A binder to this site on a phage protein faces a mixed chemical problem. The loops and short helical stretches expose backbone groups that need hydrogen bond partners, while small nonpolar patches lie among acidic and basic side chains. Every structure and outcome here is computed, and none is measured.

Target sequence: MIITGMKHFESVCQKKLVEWYNKNRSETPIDLGDVFIVWSCKTLQNYKCLVSTAVSGDGIYAEYTFNGDKQELYEDVYKKLTNTCHKDE

Starting antibody Fv: VH: QVQLVQSGAEVKKPGASVKVSCKASGYDFEAWSIHWVRQAPGQGLEWMGRIYIYDGETKYAPRLQDRVTMTRDTSTSTVYMELSSLRSEDTAVYYCARLSIYNAGIADYWGQGTTVTVSS VL: DVVMTQSPLSLPVTLGQPASISCKSSQSLVRFNGKNGLNWFQQRPGQSPRRLIYEASNRDSGVPDRFSGSGSGTDFTLKISRVEAEDVGVYYCMQYLKAPLTFGQGTRLEIK

The predicted pose of the binder on its target:
Amino acid sequence: MIITGMKHFESVCQKKLVEWYNKNRSETPIDLGDVFIVWSCKTLQNYKCLVSTAVSGDGIYAEYTFNGDKQELYEDVYKKLTNTCHKDE
Amino acid sequence: QVQLVQSGAEVKKPGASVKVSCKASGYDFEAWSIHWVRQAPGQGLEWMGRIYIYDGETKYAPRLQDRVTMTRDTSTSTVYMELSSLRSEDTAVYYCARLSIYNAGIADYWGQGTTVTVSS
Amino acid sequence: DVVMTQSPLSLPVTLGQPASISCKSSQSLVRFNGKNGLNWFQQRPGQSPRRLIYEASNRDSGVPDRFSGSGSGTDFTLKISRVEAEDVGVYYCMQYLKAPLTFGQGTRLEIK
Repeated sequence: MIITGMKHFESVCQKKLVEWYNKNRSETPIDLGDVFIVWSCKTLQNYKCLVSTAVSGDGIYAEYTFNGDKQELYEDVYKKLTNTCHKDE
Repeated sequence: QVQLVQSGAEVKKPGASVKVSCKASGYDFEAWSIHWVRQAPGQGLEWMGRIYIYDGETKYAPRLQDRVTMTRDTSTSTVYMELSSLRSEDTAVYYCARLSIYNAGIADYWGQGTTVTVSS
Repeated sequence: DVVMTQSPLSLPVTLGQPASISCKSSQSLVRFNGKNGLNWFQQRPGQSPRRLIYEASNRDSGVPDRFSGSGSGTDFTLKISRVEAEDVGVYYCMQYLKAPLTFGQGTRLEIK
């Protein structure tokens, strides 16, 4: 896989989450506009980003890491388990 | 401002084809699919299919999939719906729509409709 | 295909009175996230459809609060607490759980 910069990396990751989501979560596919970059960075040898969906209550995040030396993209998909408000005094 | 503007009314004979255009403006055209929905006179709404703009992938209603073709031209921000082998029961108003099925914060937008009349 | 059945198909109502429209699906519309894949649309005479309610119960922006949606699974209801003259038109439910997307037959709301 060839990545030509941060914007290209982000675009690839958004498309990957759409593909994963439509394979695993819905018979009626989501649009590319339904996913967005939460944050992204380049740290030495790696590009990394977190991609989320606008689908209400799905709890899905995906983390993408590109290893520049190996030219490999890793996809970690997470699901929110809990949401707790702590009102500690 | 989001707009979907469709081509004008068409009159066709049975067996012909029709191609309706839908020009989009006011949003990121490649980010959102376009759906086509038709409505026969005095009848309800029938979903015909959708096209993903960024890659051109389509999904058609099974009743129509052998006669319908949807395409897009990203350089003109225009979607086309072509229906072949027309029959009198294809007489309808044809709508293009940007439907936000999963993103509740984004509004739906509909074209003004295109009347297609198939008469023998 | 998921079949959507509306009742009544014709609904004459006196101005200021409530209206209620039923929509039933041939299978559950509950998605993996617990939300229902059902929207309500209004089509005024001579106009394109307009979304009123999404995910069975949420009003779209700019929709008056006299409109409300309820229900889950296979049984859904659209209510208008006080019908106004501008509410005349045809109301459709639509499921989006499975392709092909399917609509109910429509309910024509008229003022008596």

Numbering is sequential along each chain. Binder residues carry a VH or VL label, and other numbered residues belong to the target. Each mutant is compared with the parent sequence, the best design so far, which changes only where stated.

## Mutant 1

If the VL R31D and F32Y mutant were built, would it outbind the parent sequence?

Result: Probably not; they are predicted to be even. In CDR-L1, VL Tyr32 hydrogen bonds to Tyr21 and Arg25 but gives up the phenylalanine's packing against Tyr21 and Asp58, perhaps an even trade. VL Asp31 loses only a marginal contact with Val55.

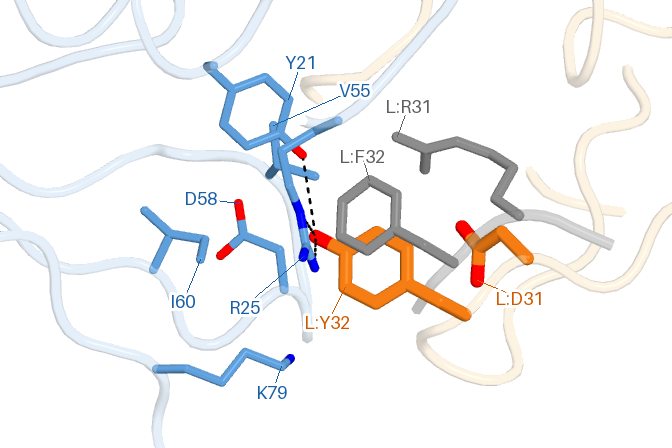
VL F32Y and R31D near Tyr21, Arg25, Val55 and Asp58, with old side chains gray, new ones orange and target residues blue. Throughout, dashed lines are the polar contacts of just the one model drawn; only those that persist from model to model count as bonds in the text.

## Mutant 2

Statement: VH Y102H with VL L97I would impair recognition of the target. True?

Result: Not true; predicted recognition stays steady. In CDR-H3, histidine keeps the tyrosine's hydrogen bond to the Thr28 backbone and adds bonds to Thr28 and Pro29, but loses packing against Pro29 and Val55. In CDR-L3, VL Ile97 loses a backbone bond to Thr28.

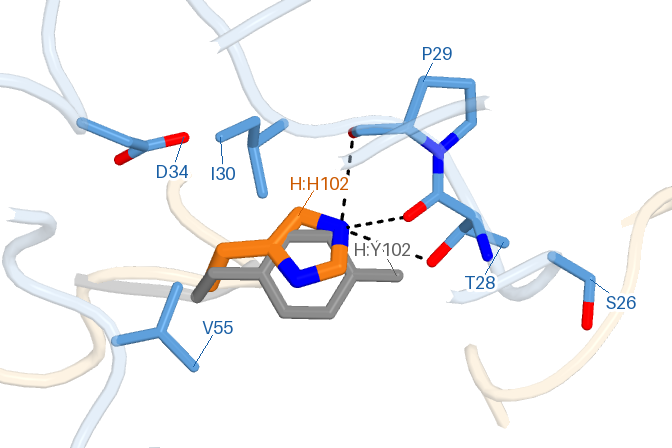
VH Y102H beside Thr28, Pro29, Ile30 and Val55.

## Mutant 3

Is binding preserved, improved or reduced following VH I101L and VL R31M?

Result: Improved, by prediction, and this becomes the parent sequence. The replaced side chains do not explain why: VH Leu101 loosens its contact with Thr28, and VL Met31 has no steady partner. The benefit may be indirect, since neighboring VL Phe32 now also rests against Ser26 and Val55.

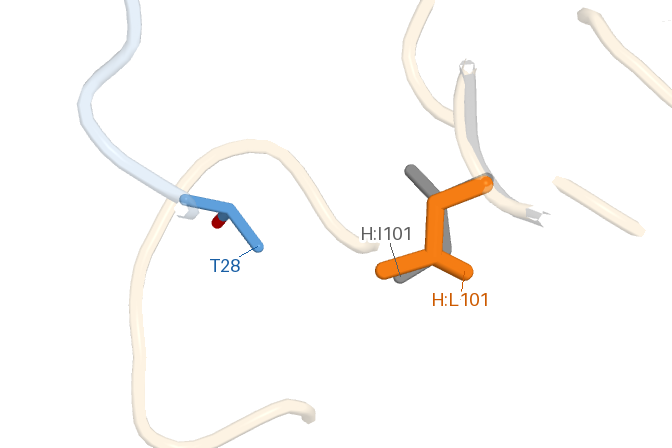
VH I101L beside Thr28.

## Mutant 4

Might VH Y102K with VL K35Q bind more poorly?

Result: Yes, poorer binding is expected. VH Lys102 keeps most of the tyrosine's contacts and bonds to Ser26, but leaves Pro29. VL Gln35 loses a faint contact with Ser56, and VL Phe32 slips off Ser26 and Val55. The contacts single out neither replacement.

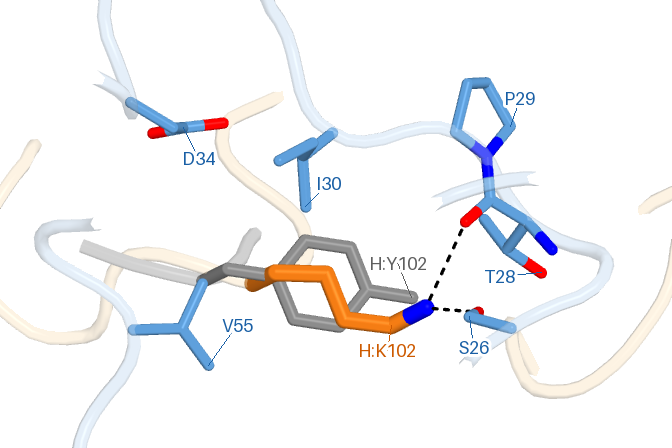
VH Y102K beside Ser26, Thr28, Pro29 and Ile30.

## Mutant 5

Would a mutant with VH Y54M, VH N103K and VL K35Y bind better than the parent sequence?

Result: Probably not; it is predicted to fall short. In CDR-H2, VH Met54 still lies against Lys15 and Leu32. VH Lys103 gains a bond to the Gly33 backbone, and VL Tyr35 meets Ser56. These gains do not explain the decline, though VL Phe32 again loses Ser26 and Val55.

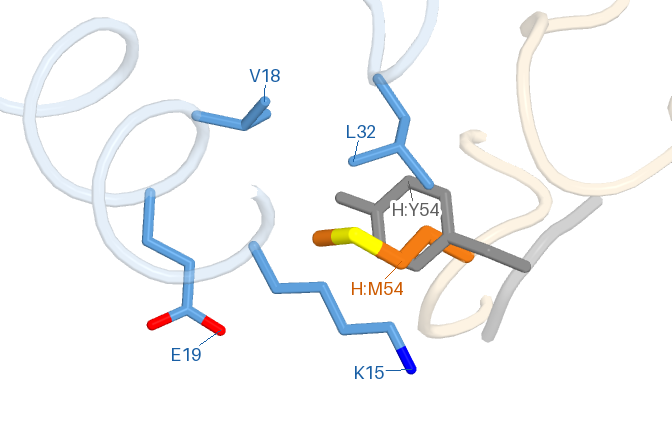
VH Y54M beside Lys15 and Leu32.

## Mutant 6

Statement: VH R50K with VH Y102Q would impair recognition. True?

Result: Not true; modelled recognition holds. VH Lys50 only grazes Pro29, where arginine packs, and VH Gln102 keeps just its packing with Thr28 and Ile30. VL Met31 now reaches Thr28, which may compensate. A ring at VH 102 appears dispensable here.

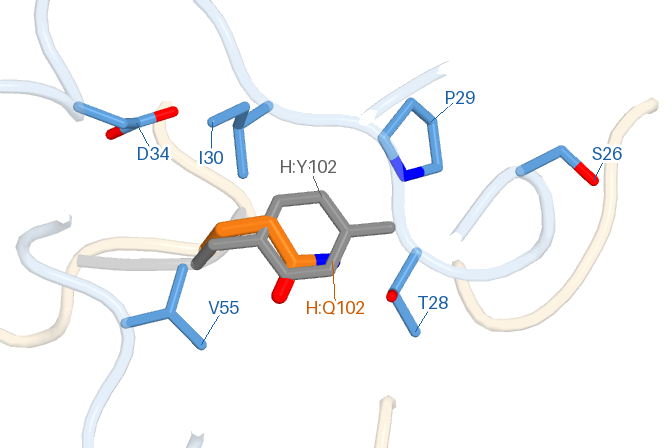
VH Y102Q beside Thr28, Pro29 and Ile30.

## Mutant 7

Do VH Y102W and VL L101Y preserve, improve or reduce binding?

Result: Predicted binding is preserved. VH Trp102 bonds to the backbones of Thr28 and Pro29 and still covers Ile30 and Val55, suggesting room for a larger ring. VL Tyr101, like the leucine, only skims this loop.

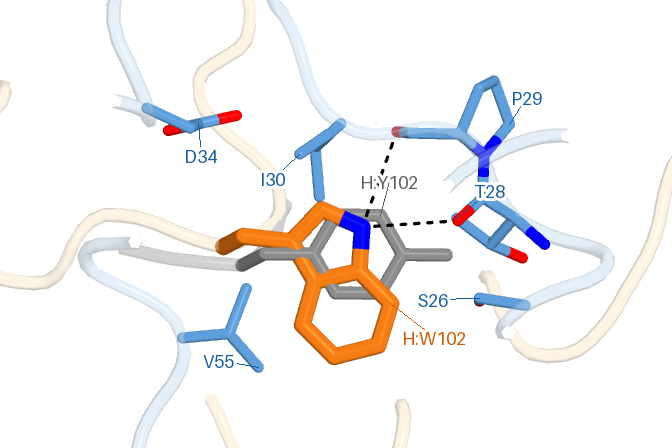
VH Y102W beside Thr28, Pro29, Ile30 and Val55.

## Mutant 8

Might VH L99Y with VL F32I weaken binding?

Result: Yes, weaker binding is expected. VL Phe32 spans Tyr21, Arg25, Ser26, Val55 and Asp58, whereas isoleucine reaches only Arg25. VH 99 stays marginal to Asp31 with either side chain, so loss of the broad, flat ring is the likelier cause.

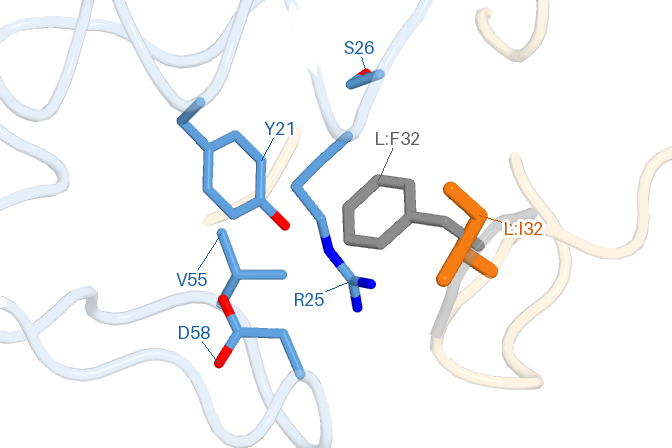
VL F32I beside Tyr21, Arg25, Ser26, Val55 and Asp58.

## Mutant 9

If built, would the VL N33D and Y96E mutant outbind the parent sequence?

Result: Probably not; it is predicted to fall far short. VL Asp33 rests on Ser56 and Gly57 but loses the asparagine's bond to the Ser56 backbone, plausibly because a carboxylate cannot donate one. VL Glu96 loses the backbone bond to Thr28. Both charges may also be repelled by nearby Glu27 and Asp58.

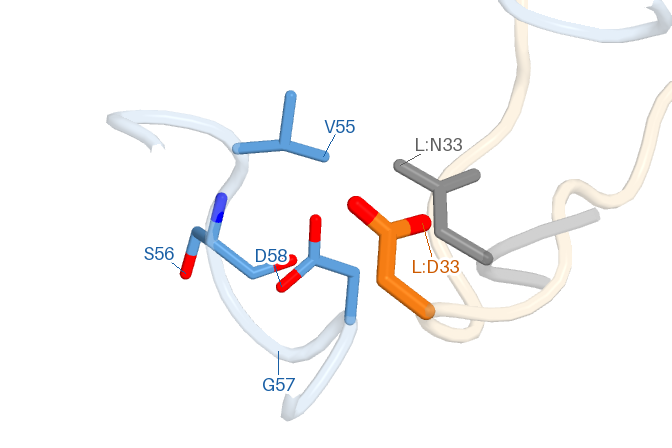
VL N33D beside Ser56, Gly57 and Asp58.

## Mutant 10

Statement: VH Y102H with VL A99L would impair recognition. True?

Result: Not true; predicted recognition improves, and both replacements enter the parent sequence. VH His102 trades some packing for new bonds to Ser26 and Thr28. VL Leu99 packs against Thr28, which alanine scarcely reaches. Histidine brings no net gain in mutant 2, so the leucine or the combination may matter.

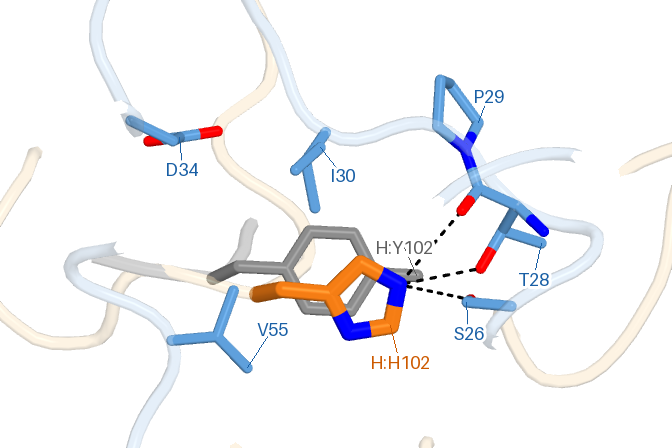
VH Y102H beside Ser26, Thr28, Ile30 and Val55.

## Mutant 11

Is binding preserved, improved or reduced after VH A31I and VL Y96S?

Result: Reduced, by prediction. Both positions keep their backbone bonds, and VH Ile31 in CDR-H1 even adds packing against Leu32 and Gly33. VL Phe32 loses Val55, but the contacts offer no clear explanation.

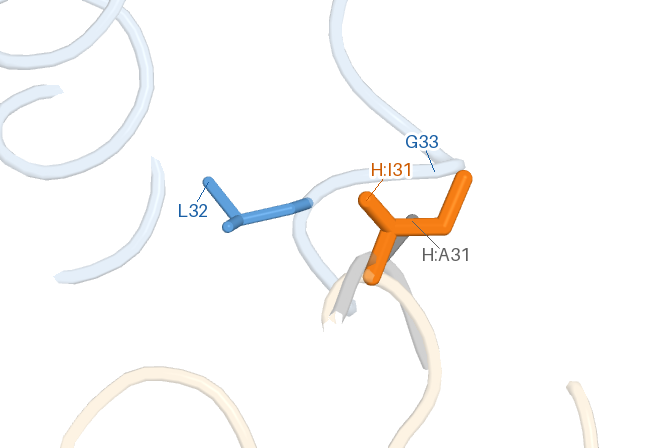
VH A31I beside Leu32 and Gly33.

## Mutant 12

Might the mutant with VH A31K, I53T and Y54D bind more poorly?

Result: No; it is expected to bind better, and becomes the parent sequence. VH Asp54 keeps the tyrosine's packing partners and forms a salt bridge with Lys15, as does neighboring VH Asp55. VH Lys31 keeps its backbone bonds and leans on Leu32, while VH Thr53 makes no steady contact. Charge pairing is a plausible cause, though not isolated.

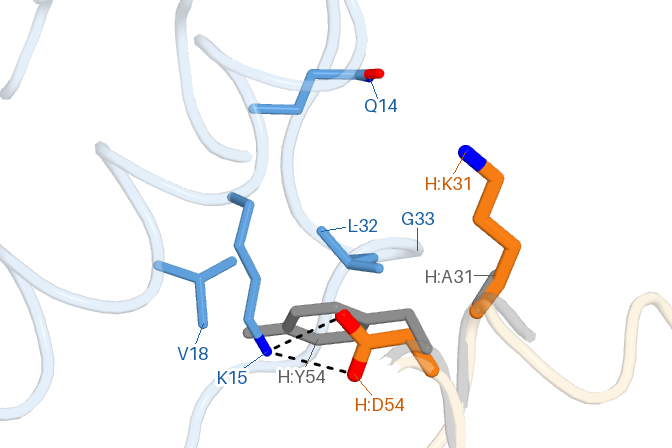
VH A31K and Y54D beside Lys15, Leu32 and Gly33.

## Mutant 13

Would VH D54Y, VH N103R and VL L97I together beat the parent sequence at binding?

Result: Probably not; predicted binding falls. VH Arg103 turns a hydrogen bond with Asp34 into a salt bridge and reaches Gly33 and Ala54. However, both salt bridges to Lys15 disappear, which may outweigh that gain. VL 97 remains peripheral.

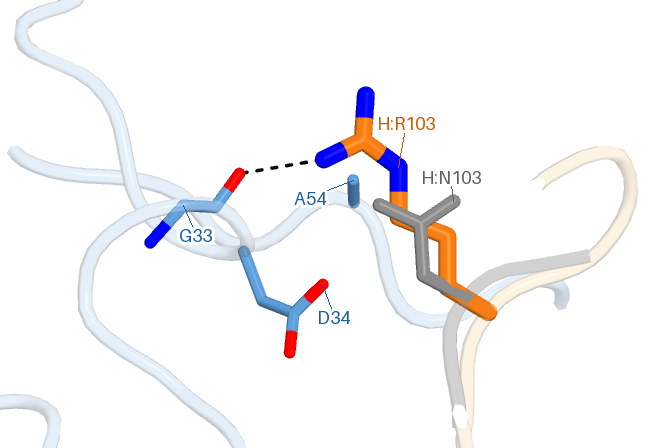
VH N103R beside Gly33, Asp34 and Ala54.

## Mutant 14

Statement: VH D54Y and N103R alone would impair recognition. True?

Result: True, modelled recognition is impaired. VH Arg103 again pairs with Asp34, also touching Phe36, and Lys15 again loses its acidic partners. The decline therefore does not require VL L97I, although the two VH effects remain unseparated.

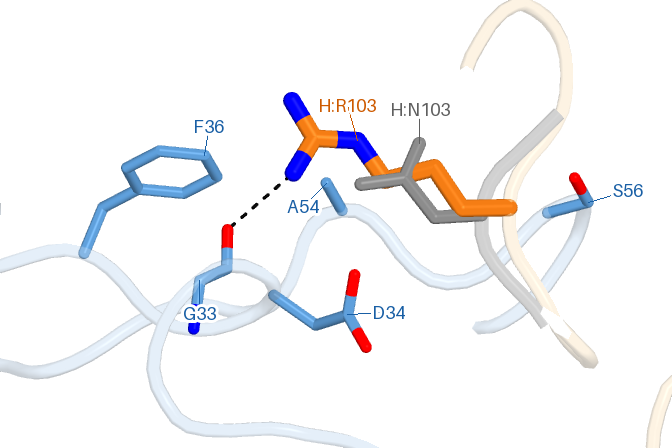
VH N103R beside Gly33, Asp34, Phe36 and Ala54.

## Mutant 15

Do VH D54L and L101I preserve, improve or reduce binding?

Result: Predicted binding is reduced. VH Leu54 still touches Lys15 and Leu32 but cannot form a salt bridge. VH Ile101 draws back from Pro29, and VH Tyr52 loses contacts with Asn22, Pro29 and Ile30. Lost charge pairing and looser packing may both contribute.

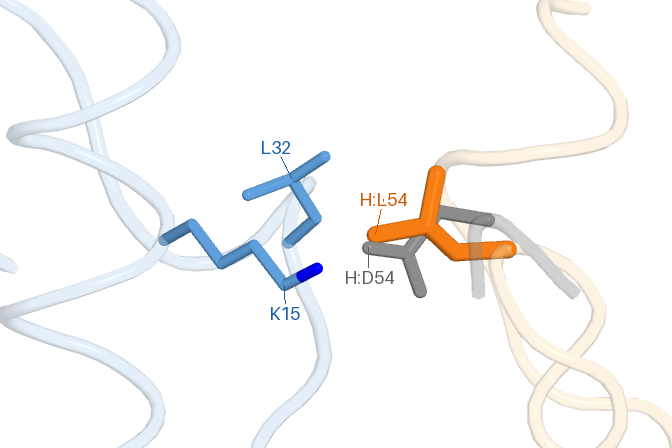
VH D54L beside Lys15 and Leu32.

## Mutant 16

Might VH D54A with VL N33S and E55T bind more poorly?

Result: Yes, far poorer binding is expected. VH Ala54 loses Lys15 altogether. VL Ser33, perhaps too short, loses the Ser56 backbone bond and the packing with Asp58. In CDR-L2, VL Thr55 gives up only a faint contact with Ser56.

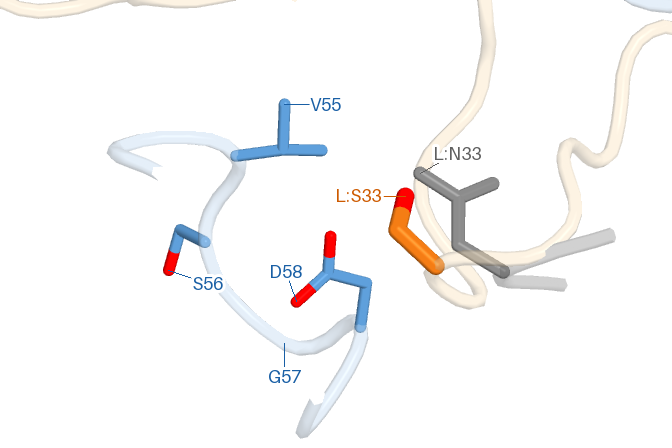
VL N33S beside Ser56, Gly57 and Asp58.

## Mutant 17

If built, would a mutant with VH D54S, VH N103W and VL F32M outbind the parent sequence?

Result: Probably not; predicted binding is far weaker. VH Ser54 loses Lys15, and VH Trp103 exchanges the Asp34 bond for packing against Phe36 and Ala54. VL Met32, like isoleucine earlier, retains only Arg25. These losses may add together.

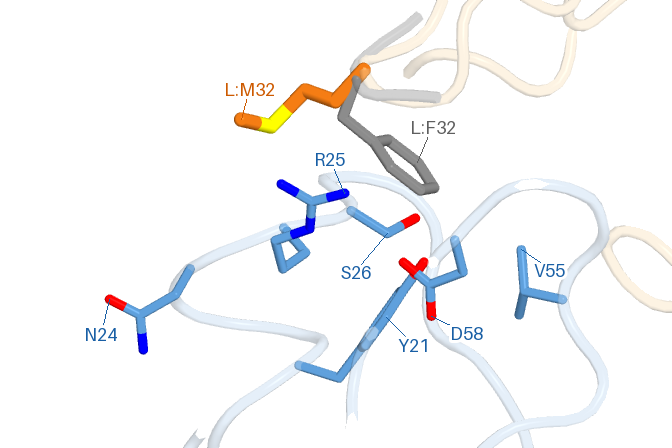
VL F32M beside Tyr21, Arg25, Ser26, Val55 and Asp58.

## Mutant 18

Statement: VH Y52A with VH D54Y would impair recognition. True?

Result: Not true; predicted recognition stays steady. VH Ala52 loses the tyrosine's contacts with Val18, Asn22 and Pro29 through Asp31, and the Lys15 salt bridges vanish. New links may compensate: VH Arg50 forms a salt bridge with Asp31, and the VH Ala104 backbone bonds to Ser56.

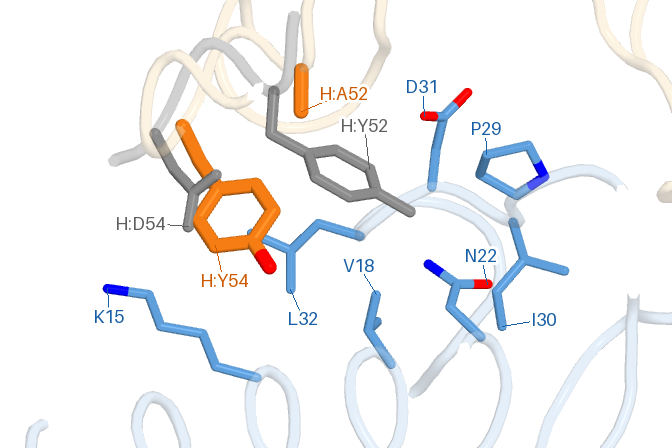
VH Y52A and D54Y beside Lys15, Asn22, Pro29 and Asp31.

## What the target wants

The best design overall is mutant 12, predicted to bind far better than the start. It carries VH A31K, I53T, Y54D, I101L and Y102H, with VL R31M and A99L.

Final sequence: VH: QVQLVQSGAEVKKPGASVKVSCKASGYDFEKWSIHWVRQAPGQGLEWMGRIYTDDGETKYAPRLQDRVTMTRDTSTSTVYMELSSLRSEDTAVYYCARLSLHNAGIADYWGQGTTVTVSS VL: DVVMTQSPLSLPVTLGQPASISCKSSQSLVMFNGKNGLNWFQQRPGQSPRRLIYEASNRDSGVPDRFSGSGSGTDFTLKISRVEAEDVGVYYCMQYLKLPLTFGQGTRLEIK

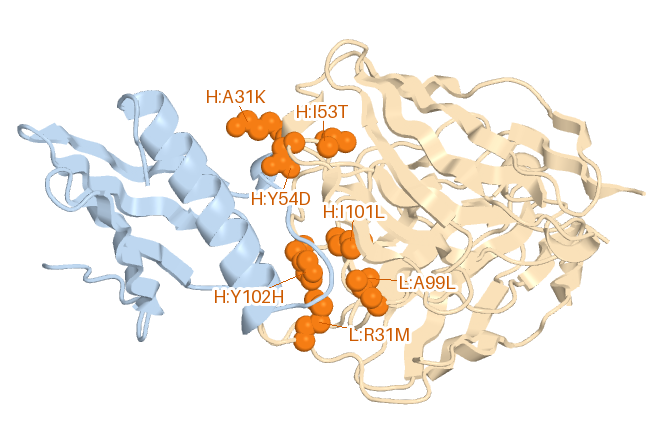
The final complex, with the target pale blue, the binder pale orange and side chains that differ from the start as orange spheres.

The predictions favor a binder that follows the target from Ser26 to Asp34 with hydrogen bonds and close packing. VH Lys31, Trp32 and Ser33 hold the Asp31 to Asp34 end, partly through their backbones. Leucines at VH 101 and VL 99 meet Pro29 and Thr28. VH 102 tolerates several uncharged polar or aromatic side chains, with histidine favored alongside VL Leu99.

Around this stretch, the predictions favor an aromatic ring at VL 32, asparagine at VL 33 for the Ser56 backbone, and aspartate at VH 54 facing Lys15. That salt bridge appears replaceable when other contacts form.

Choices to avoid, all inferred from combined replacements, are aliphatic residues at VL 32, aspartate or serine at VL 33, glutamate or serine at VL 96, lysine at VH 102, and long or bulky substitutes for VH Asn103. Extra contacts alone do not reliably improve predicted binding.